Tuning a nanobody against a PemK/MazF family toxin

The starting design is a 112-residue nanobody that lays its three binding loops, CDR1 to CDR3, across a helix and the neighboring strands of its target, a PemK/MazF family toxin from an alphaproteobacterial type II toxin-antitoxin system. All structures and binding changes here come from computer predictions, not measurements.

Target sequence: MTLEPKVGWLLNYSYLWADDHRRGDEEGIKNRPCALVTATRREGDRIVAIVVPVTHSPPADPTTAIEIPAVTKARLGLDAQRSWIICNEANVFAWPGPDLRAAAGRTPPSVWFGPLPPKLATAARQKLLGFARAGRLRQVPRTE

Starting nanobody: EVQLVESGGGLVQAGGSLRLSCVASGIIAQFYLMAWYRQPPGNERDWVATIFVNLIDYADSVKGRFTVSRDNAKNTLYLQMNSLEPEDTATYYCWDNKHKIWGQGTLVTVSS

Predicted starting complex, target first:
Amino acid sequence: MTLEPKVGWLLNYSYLWADDHRRGDEEGIKNRPCALVTATRREGDRIVAIVVPVTHSPPADPTTAIEIPAVTKARLGLDAQRSWIICNEANVFAWPGPDLRAAAGRTPPSVWFGPLPPKLATAARQKLLGFARAGRLRQVPRTE
Amino acid sequence: EVQLVESGGGLVQAGGSLRLSCVASGIIAQFYLMAWYRQPPGNERDWVATIFVNLIDYADSVKGRFTVSRDNAKNTLYLQMNSLEPEDTATYYCWDNKHKIWGQGTLVTVSS
Repeated sequence: MTLEPKVGWLLNYSYLWADDHRRGDEEGIKNRPCALVTATRREGDRIVAIVVPVTHSPPADPTTAIEIPAVTKARLGLDAQRSWIICNEANVFAWPGPDLRAAAGRTPPSVWFGPLPPKLATAARQKLLGFARAGRLRQVPRTE
Repeated sequence: EVQLVESGGGLVQAGGSLRLSCVASGIIAQFYLMAWYRQPPGNERDWVATIFVNLIDYADSVKGRFTVSRDNAKNTLYLQMNSLEPEDTATYYCWDNKHKIWGQGTLVTVSS
């Protein structure tokens, strides 16, 4: 109850890539910033959240991703390396779940890096929905 | 094994309404991302609507007339179709993204 989801914010998360999940992995390899695309109370009583990952690896297909501007990265306290929000896959889980992680250097401890600019958050959500409509979105349910 | 079964199709006059159901059954079904598609006679399957958690989107041709909803307790996805037109005549299919499976379809015929 004390940890409320903040849609449109980056959080630190043990993201499980769709390819790794397909190979049978049940845990993410490392923590990474992820954008909280949406979170809502699903029919009944629990909150279900969708996150998409941030990576330094340039996407092979640029249409799958949105680059985070350097100024945004600086404001959020992220490193200076180029980063992309990958929008053709997502992790889905019951909030808050076991894969949230404290972001380094936050006092008091927090999972949050901070908000994305609203236009960037909207663009990521719209791109994700486009892949969903095209049948090209890979989803990885967490919470098991 | 996850299975999808559509129902609720039938013959209806233009201007009428129908509600389609898609019941998911099987071992474990996490139906976070599901969709409705339709296949008009002699044509390819067209996208109708998507629901991903609380994110919902509709094809322009049905927006304002069709509504997607779901009932977690019944593992059921619904498509409420209002103000039906003869062009809505098609076999309607439910689709589950995680398992990449289709239902068997339910036929909707809209007469003028």

Residues are numbered sequentially along each chain, not by an antibody scheme. In CDR2, Phe52 and Val53 rest on a hydrophobic patch around target Ile50, Asn54 hydrogen-bonds to target Thr38, and Asp57 forms a salt bridge with target Arg133. CDR1 contributes Tyr32 and Leu33, while CDR3 reaches target Gln139. Each trial mutates the best design so far, called the parent sequence, and is compared with it.

Trial 1. What do Tyr32Leu and Asp57Glu do together? Tyr32 lies against target Arg42, Val48 and Val92, and Asp57 pairs with target Arg133.

Result: A large predicted loss, with no reliable placement of the nanobody. Losing the ring or lengthening the acidic side chain could each disturb the fit, but their effects cannot be separated.

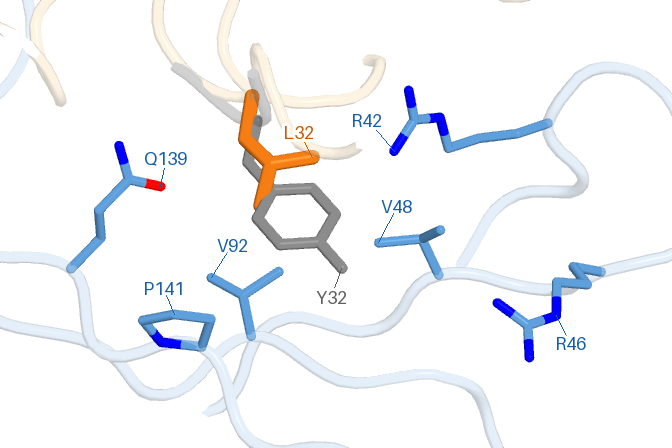
Tyr32Leu near target Arg42, Val48 and Val92, with the old side chain gray, the new one orange and target residues blue. Only one of the repeated predictions is pictured each time, with dashes for its possible hydrogen bonds; some don't hold up in repeat predictions, and the text doesn't count them.

Trial 2. How about Phe52Ile with Lys98Asn? Phe52 sits among target Ile50, Val92, Leu128 and Leu137, while Lys98 in CDR3 meets target Gln139 and Pro141.

Result: The pair is predicted to be strongly deleterious. The modelled complex is too uncertain to show why, or to say how either mutation would behave alone.

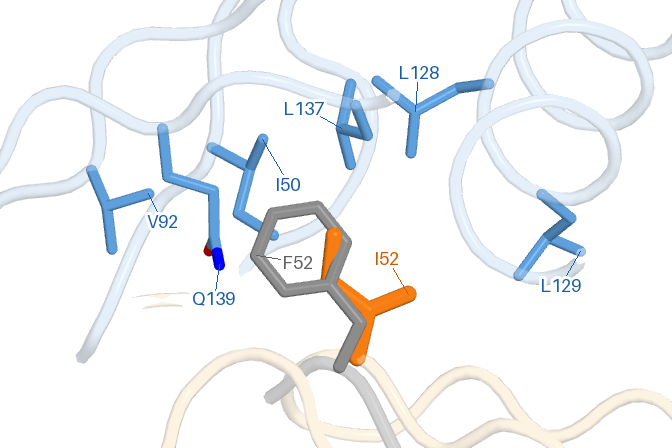
Phe52Ile among target Ile50, Val92, Leu128 and Leu137.

Trial 3. What follows from Gln30Leu and Lys98Ala? Gln30 in CDR1 has no consistent partner, and Lys98 leans on target Gln139 and Pro141.

Result: The change is predicted to be neutral and is not kept. Leu30 picks up target Pro141, while Ala98 only grazes target Gln139. The new contact may offset the old, or neither may matter much.

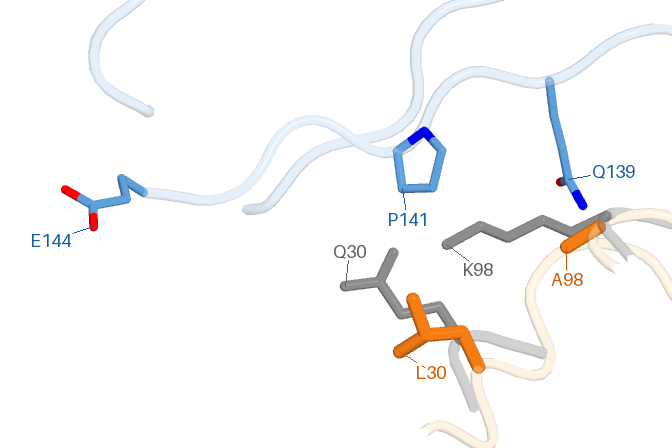
Gln30Leu and Lys98Ala beside target Gln139 and Pro141.

Trial 4. What does Leu33Asn do on its own? This CDR1 leucine makes nonpolar contact with target Ala132 and Leu137.

Result: It is predicted to be beneficial, and the variant becomes the parent sequence. Asn33 still touches target Ala132 and now hydrogen-bonds to its backbone. Near the end of a helix, backbone carbonyls often lack partners, which may be why a small amide suits this spot. Neighbors adjust too: binder Thr50 gains contact with target Arg133, and binder Asn97 loses its bond to the backbone of target Leu137.

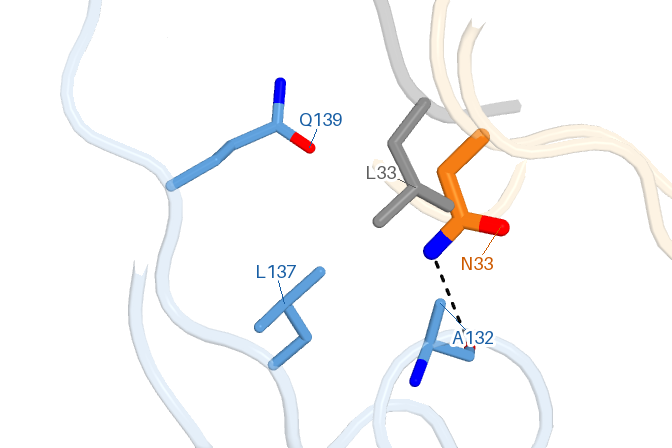
Leu33Asn with target Ala132, Leu137 and Gln139.

Trial 5. How do Thr50Tyr and Asn97Gln fare? Thr50 in CDR2 touches target Arg133, and Asn97 in CDR3 now hydrogen-bonds to the backbone of target Ala132.

Result: This is a far poorer predicted binder, with no dependable binding geometry. Both side chains grow beside the same turn of the target helix, so crowding is one possible cause.

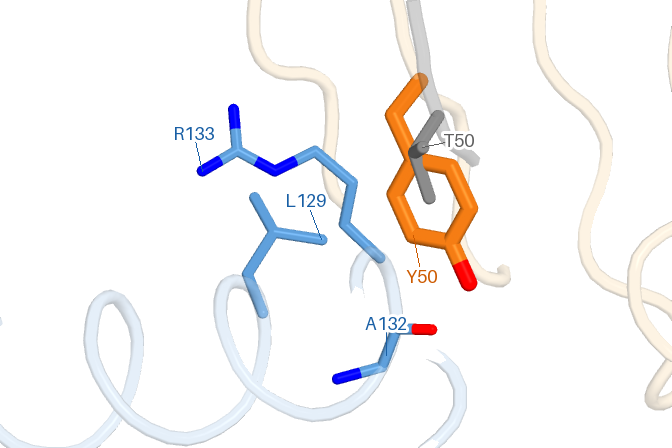
Thr50Tyr beside target Leu129, Ala132 and Arg133.

Trial 6. What happens with Phe52Trp? In the parent sequence, Phe52 contacts target Ile50, Leu128, Ala132, Leu137 and Gln139.

Result: The mutation is expected to hurt badly. Trp52 keeps those partners and adds a hydrogen bond to target Gln139, but binder Asn54 loses its hold on target Thr38, and binder Tyr32 leaves target Val92. The larger ring seems to fit only at the expense of contacts elsewhere.

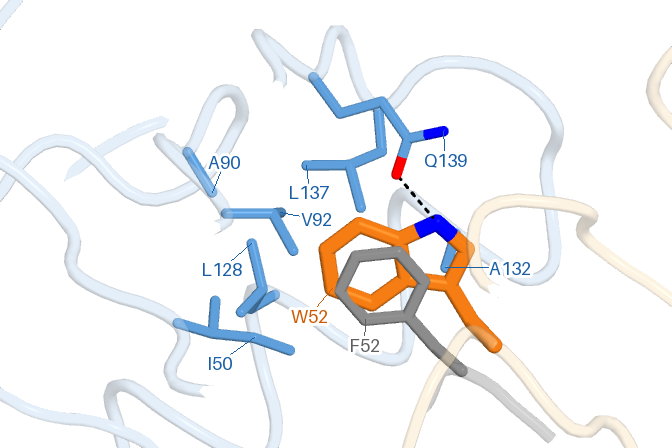
Phe52Trp among target Ile50, Leu128, Ala132, Leu137 and Gln139.

Trial 7. What about Ile28Val with Val53Thr? Ile28 in CDR1 makes no lasting contact, and Val53 in CDR2 rests on target Ile50.

Result: A large loss is predicted, and the nanobody's position becomes uncertain. Threonine resembles valine in shape but would bring a hydroxyl to a greasy surface. That is a plausible cost, though Ile28Val may contribute.

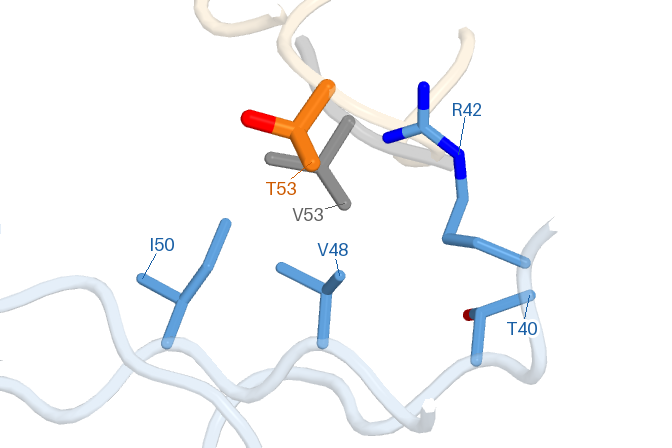
Val53Thr near target Thr40, Val48 and Ile50.

Trial 8. What is the effect of Asn33Met? Asn33 sits against target Ala132 and bonds to its backbone.

Result: It is predicted to be strongly deleterious, and no convincing complex emerges. Methionine's side chain cannot donate that hydrogen bond. Since leucine also does less well than asparagine, the position appears to prefer a short polar group to a hydrophobic one.

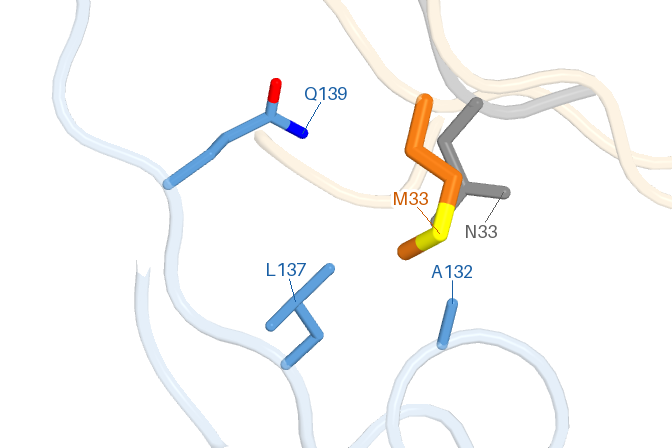
Asn33Met with target Ala132, Leu137 and Gln139.

Trial 9. Where does Ile56Trp lead? This CDR2 isoleucine only brushes target Leu129.

Result: To a much poorer predicted binder. Trp56 also just brushes that leucine. Elsewhere, new hydrogen bonds reach target Thr40 and Glu43, while binder Asp71 comes close to the like-charged target Glu43. Repulsion may play a part, but the contacts do not clearly explain so large a drop.

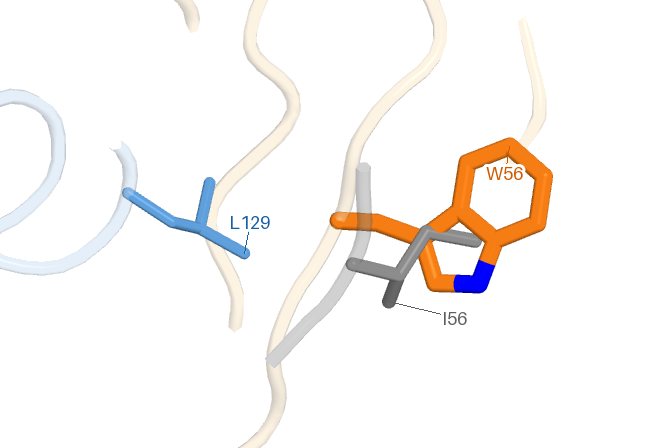
Ile56Trp next to target Leu129.

Trial 10. What do Asn97Tyr and Lys98Asn do in CDR3? Asn97 bonds to the backbone of target Ala132, and Lys98 by now has no regular partner.

Result: A predicted gain, and both mutations join the parent sequence. Tyr97 hydrogen-bonds to the backbone of target Arg133 and lies against that residue and target Gly135. Asn98 hydrogen-bonds to target Gln139. Either the broader cover at the helix end or the new polar link could be responsible. Lys98Asn was also in the losing pair of trial 2, so that loss did not rule it out.

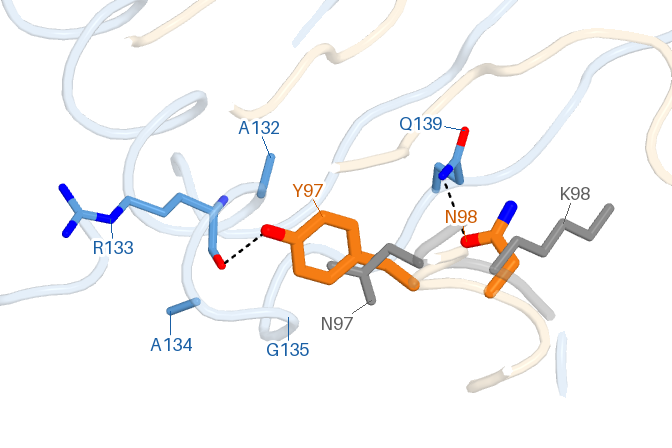
Asn97Tyr and Lys98Asn with target Ala132, Arg133, Gly135 and Gln139.

Trial 11. How does Asn54Asp play out? Asn54 in CDR2 touches target Thr38 and Thr40, hydrogen-bonding to the former.

Result: It is expected to hurt greatly. Asp54 touches and hydrogen-bonds to both threonines, so the contacts alone do not account for this. One possibility is that partly burying a charge costs more than the bonds repay.

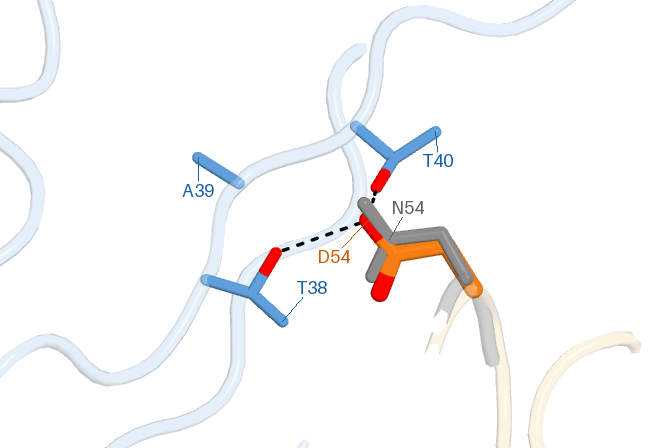
Asn54Asp beside target Thr38, Ala39 and Thr40.

Trial 12. What comes of Ala29Leu with Phe52Ile? Ala29 in CDR1 has no persistent target contact, while Phe52 meets target Ile50, Leu128, Ala132, Leu137 and Gln139.

Result: The pair is predicted to be beneficial and is carried forward. Ile52 keeps target Ile50, Leu128 and Ala132, and Leu29 finds no partner of its own. Nearby, binder Gln30 gains target Val48 and binder Phe31 gains target Arg46 and Ala94, although Asn98 loses its hydrogen bond. The leucine may reshape CDR1, or the smaller residue at 52 may let that loop settle closer. Given trial 2, the value of Phe52Ile may depend on the surrounding sequence.

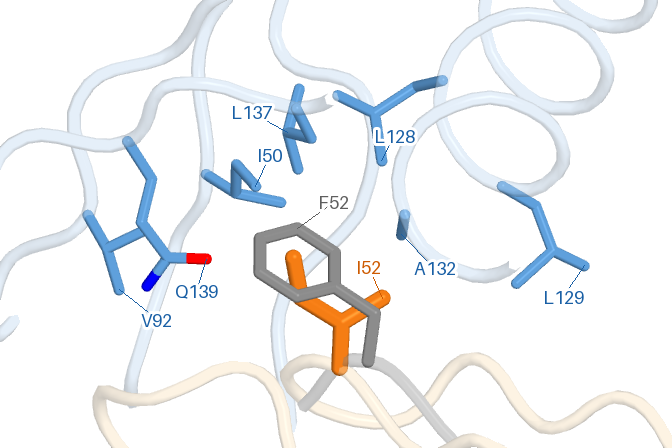
Phe52Ile among target Ile50, Leu128, Ala132 and Leu137.

Trial 13. How do Ile28Asn and Tyr97Leu compare with the parent sequence? Ile28 skims target Arg46, and Tyr97 covers target Arg133 and Gly135, bonding to the arginine's backbone.

Result: A large predicted loss. Asn28 holds no contact, and Leu97 moves onto target Ala132. Binder Asn33 gives up that alanine, backbone bond included, and turns to target Gln139. Displacing Asn33 may be the real cost, though neither mutation is tested alone.

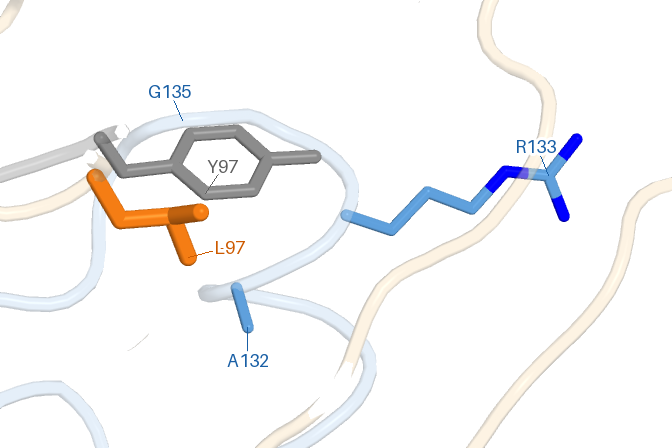
Tyr97Leu near target Ala132, Arg133 and Gly135.

Trial 14. What about Phe31Ile with Tyr97Asn? Phe31 in CDR1 spreads across target Arg46, Val48, Val92, Phe93, Ala94 and Thr143, and its backbone bonds to target Gln139. Tyr97 sits on target Arg133 and Gly135.

Result: The variant is a poorer predicted binder. Ile31 keeps the backbone bond, but its packing shrinks to target Val48 and Val92, and Asn97 scarcely reaches target Ala132 and Gly135. The smaller side chains probably leave too much surface uncovered.

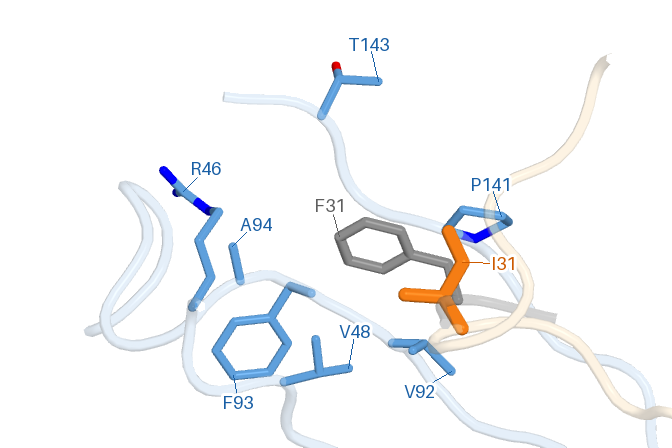
Phe31Ile with target Arg46, Val48, Val92, Phe93 and Ala94.

Trial 15. What do Leu55Gln and Tyr97Thr bring? Leu55 in CDR2 lies against target Thr38 and Arg125, and Tyr97 against target Arg133 and Gly135.

Result: They are predicted to be strongly deleterious, leaving no trustworthy picture of the complex. Making position 55 polar could weaken packing between the target's strand and helix, but the threonine may share the blame.

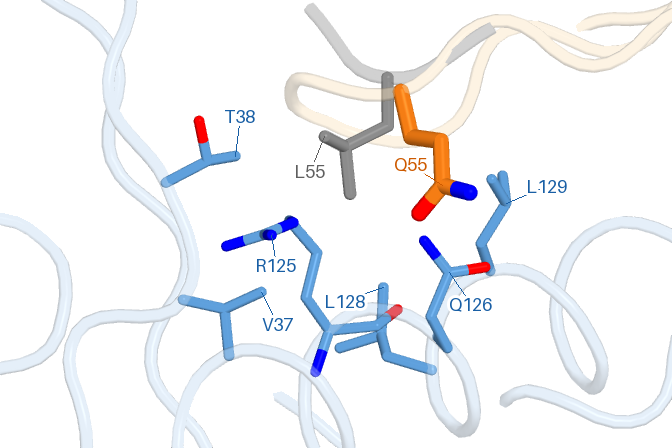
Leu55Gln, overlaid on the parent sequence's pose, near target Thr38, Arg125 and Leu129.

Trial 16. What happens when Tyr32Glu accompanies Tyr97Asn? Tyr32 now rests on target Pro141, and Tyr97 still engages target Arg133 and Gly135.

Result: The combination is predicted to be neutral, so the parent sequence stays. Glu32 has no stable contact and Asn97 hardly meets target Gly135, while binder Asn98 regains its bond to target Gln139, perhaps compensating. Both tyrosines seem replaceable in this combination, which points to Phe31Ile as the likelier cause of the loss in trial 14.

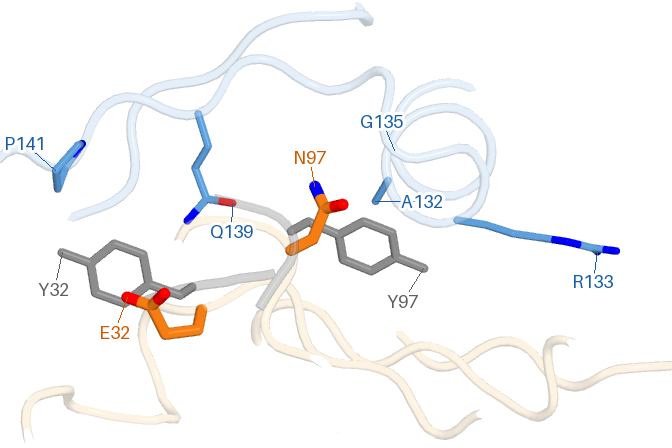
Tyr32Glu and Tyr97Asn with target Arg133, Gly135, Gln139 and Pro141.

The best design is the one from trial 12, a far better predicted binder than the start, with a confidently modelled interface. It carries Ala29Leu, Leu33Asn, Phe52Ile, Asn97Tyr and Lys98Asn.

Final nanobody: EVQLVESGGGLVQAGGSLRLSCVASGIILQFYNMAWYRQPPGNERDWVATIIVNLIDYADSVKGRFTVSRDNAKNTLYLQMNSLEPEDTATYYCWDYNHKIWGQGTLVTVSS

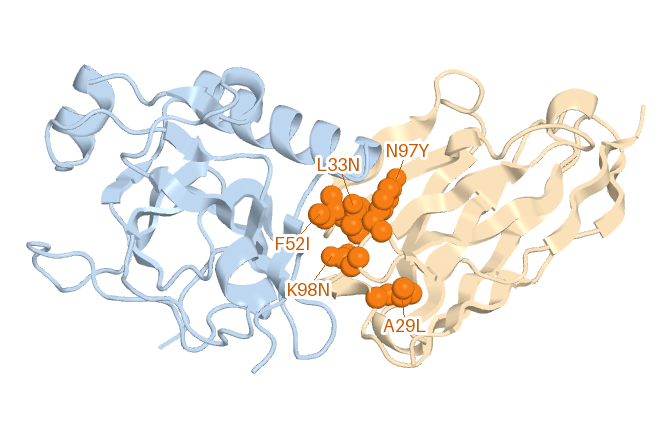
The whole final complex, with the target pale blue, the binder pale orange and side chains that differ from the start as orange spheres.

Against this target, the predictions favor a hydrophobic center edged with well-placed polar groups. The center is an aromatic ring at binder position 31, over target Val48 and Val92 through Ala94, together with modestly sized nonpolar side chains at 52, 53 and 55, spanning target Thr38, Ile50 and the helix. At the edges, they favor asparagine at 33 for the backbone of target Ala132 and an uncharged asparagine at 54 for target Thr38. The best design also retains the salt bridge from Asp57 to target Arg133. In the binder, Leu29 with Ile52 and Tyr97 with Asn98 are supported only as pairs, and Tyr97 does not appear essential.

The predictions argue against tryptophan at 52 or 56, a hydrophobic residue at 33 and aspartate at 54. Less certainly, because the mutations came in pairs, they disfavor a smaller side chain at 31, polar residues at 53 or 55, and changes that pull Asn33 away from the target helix.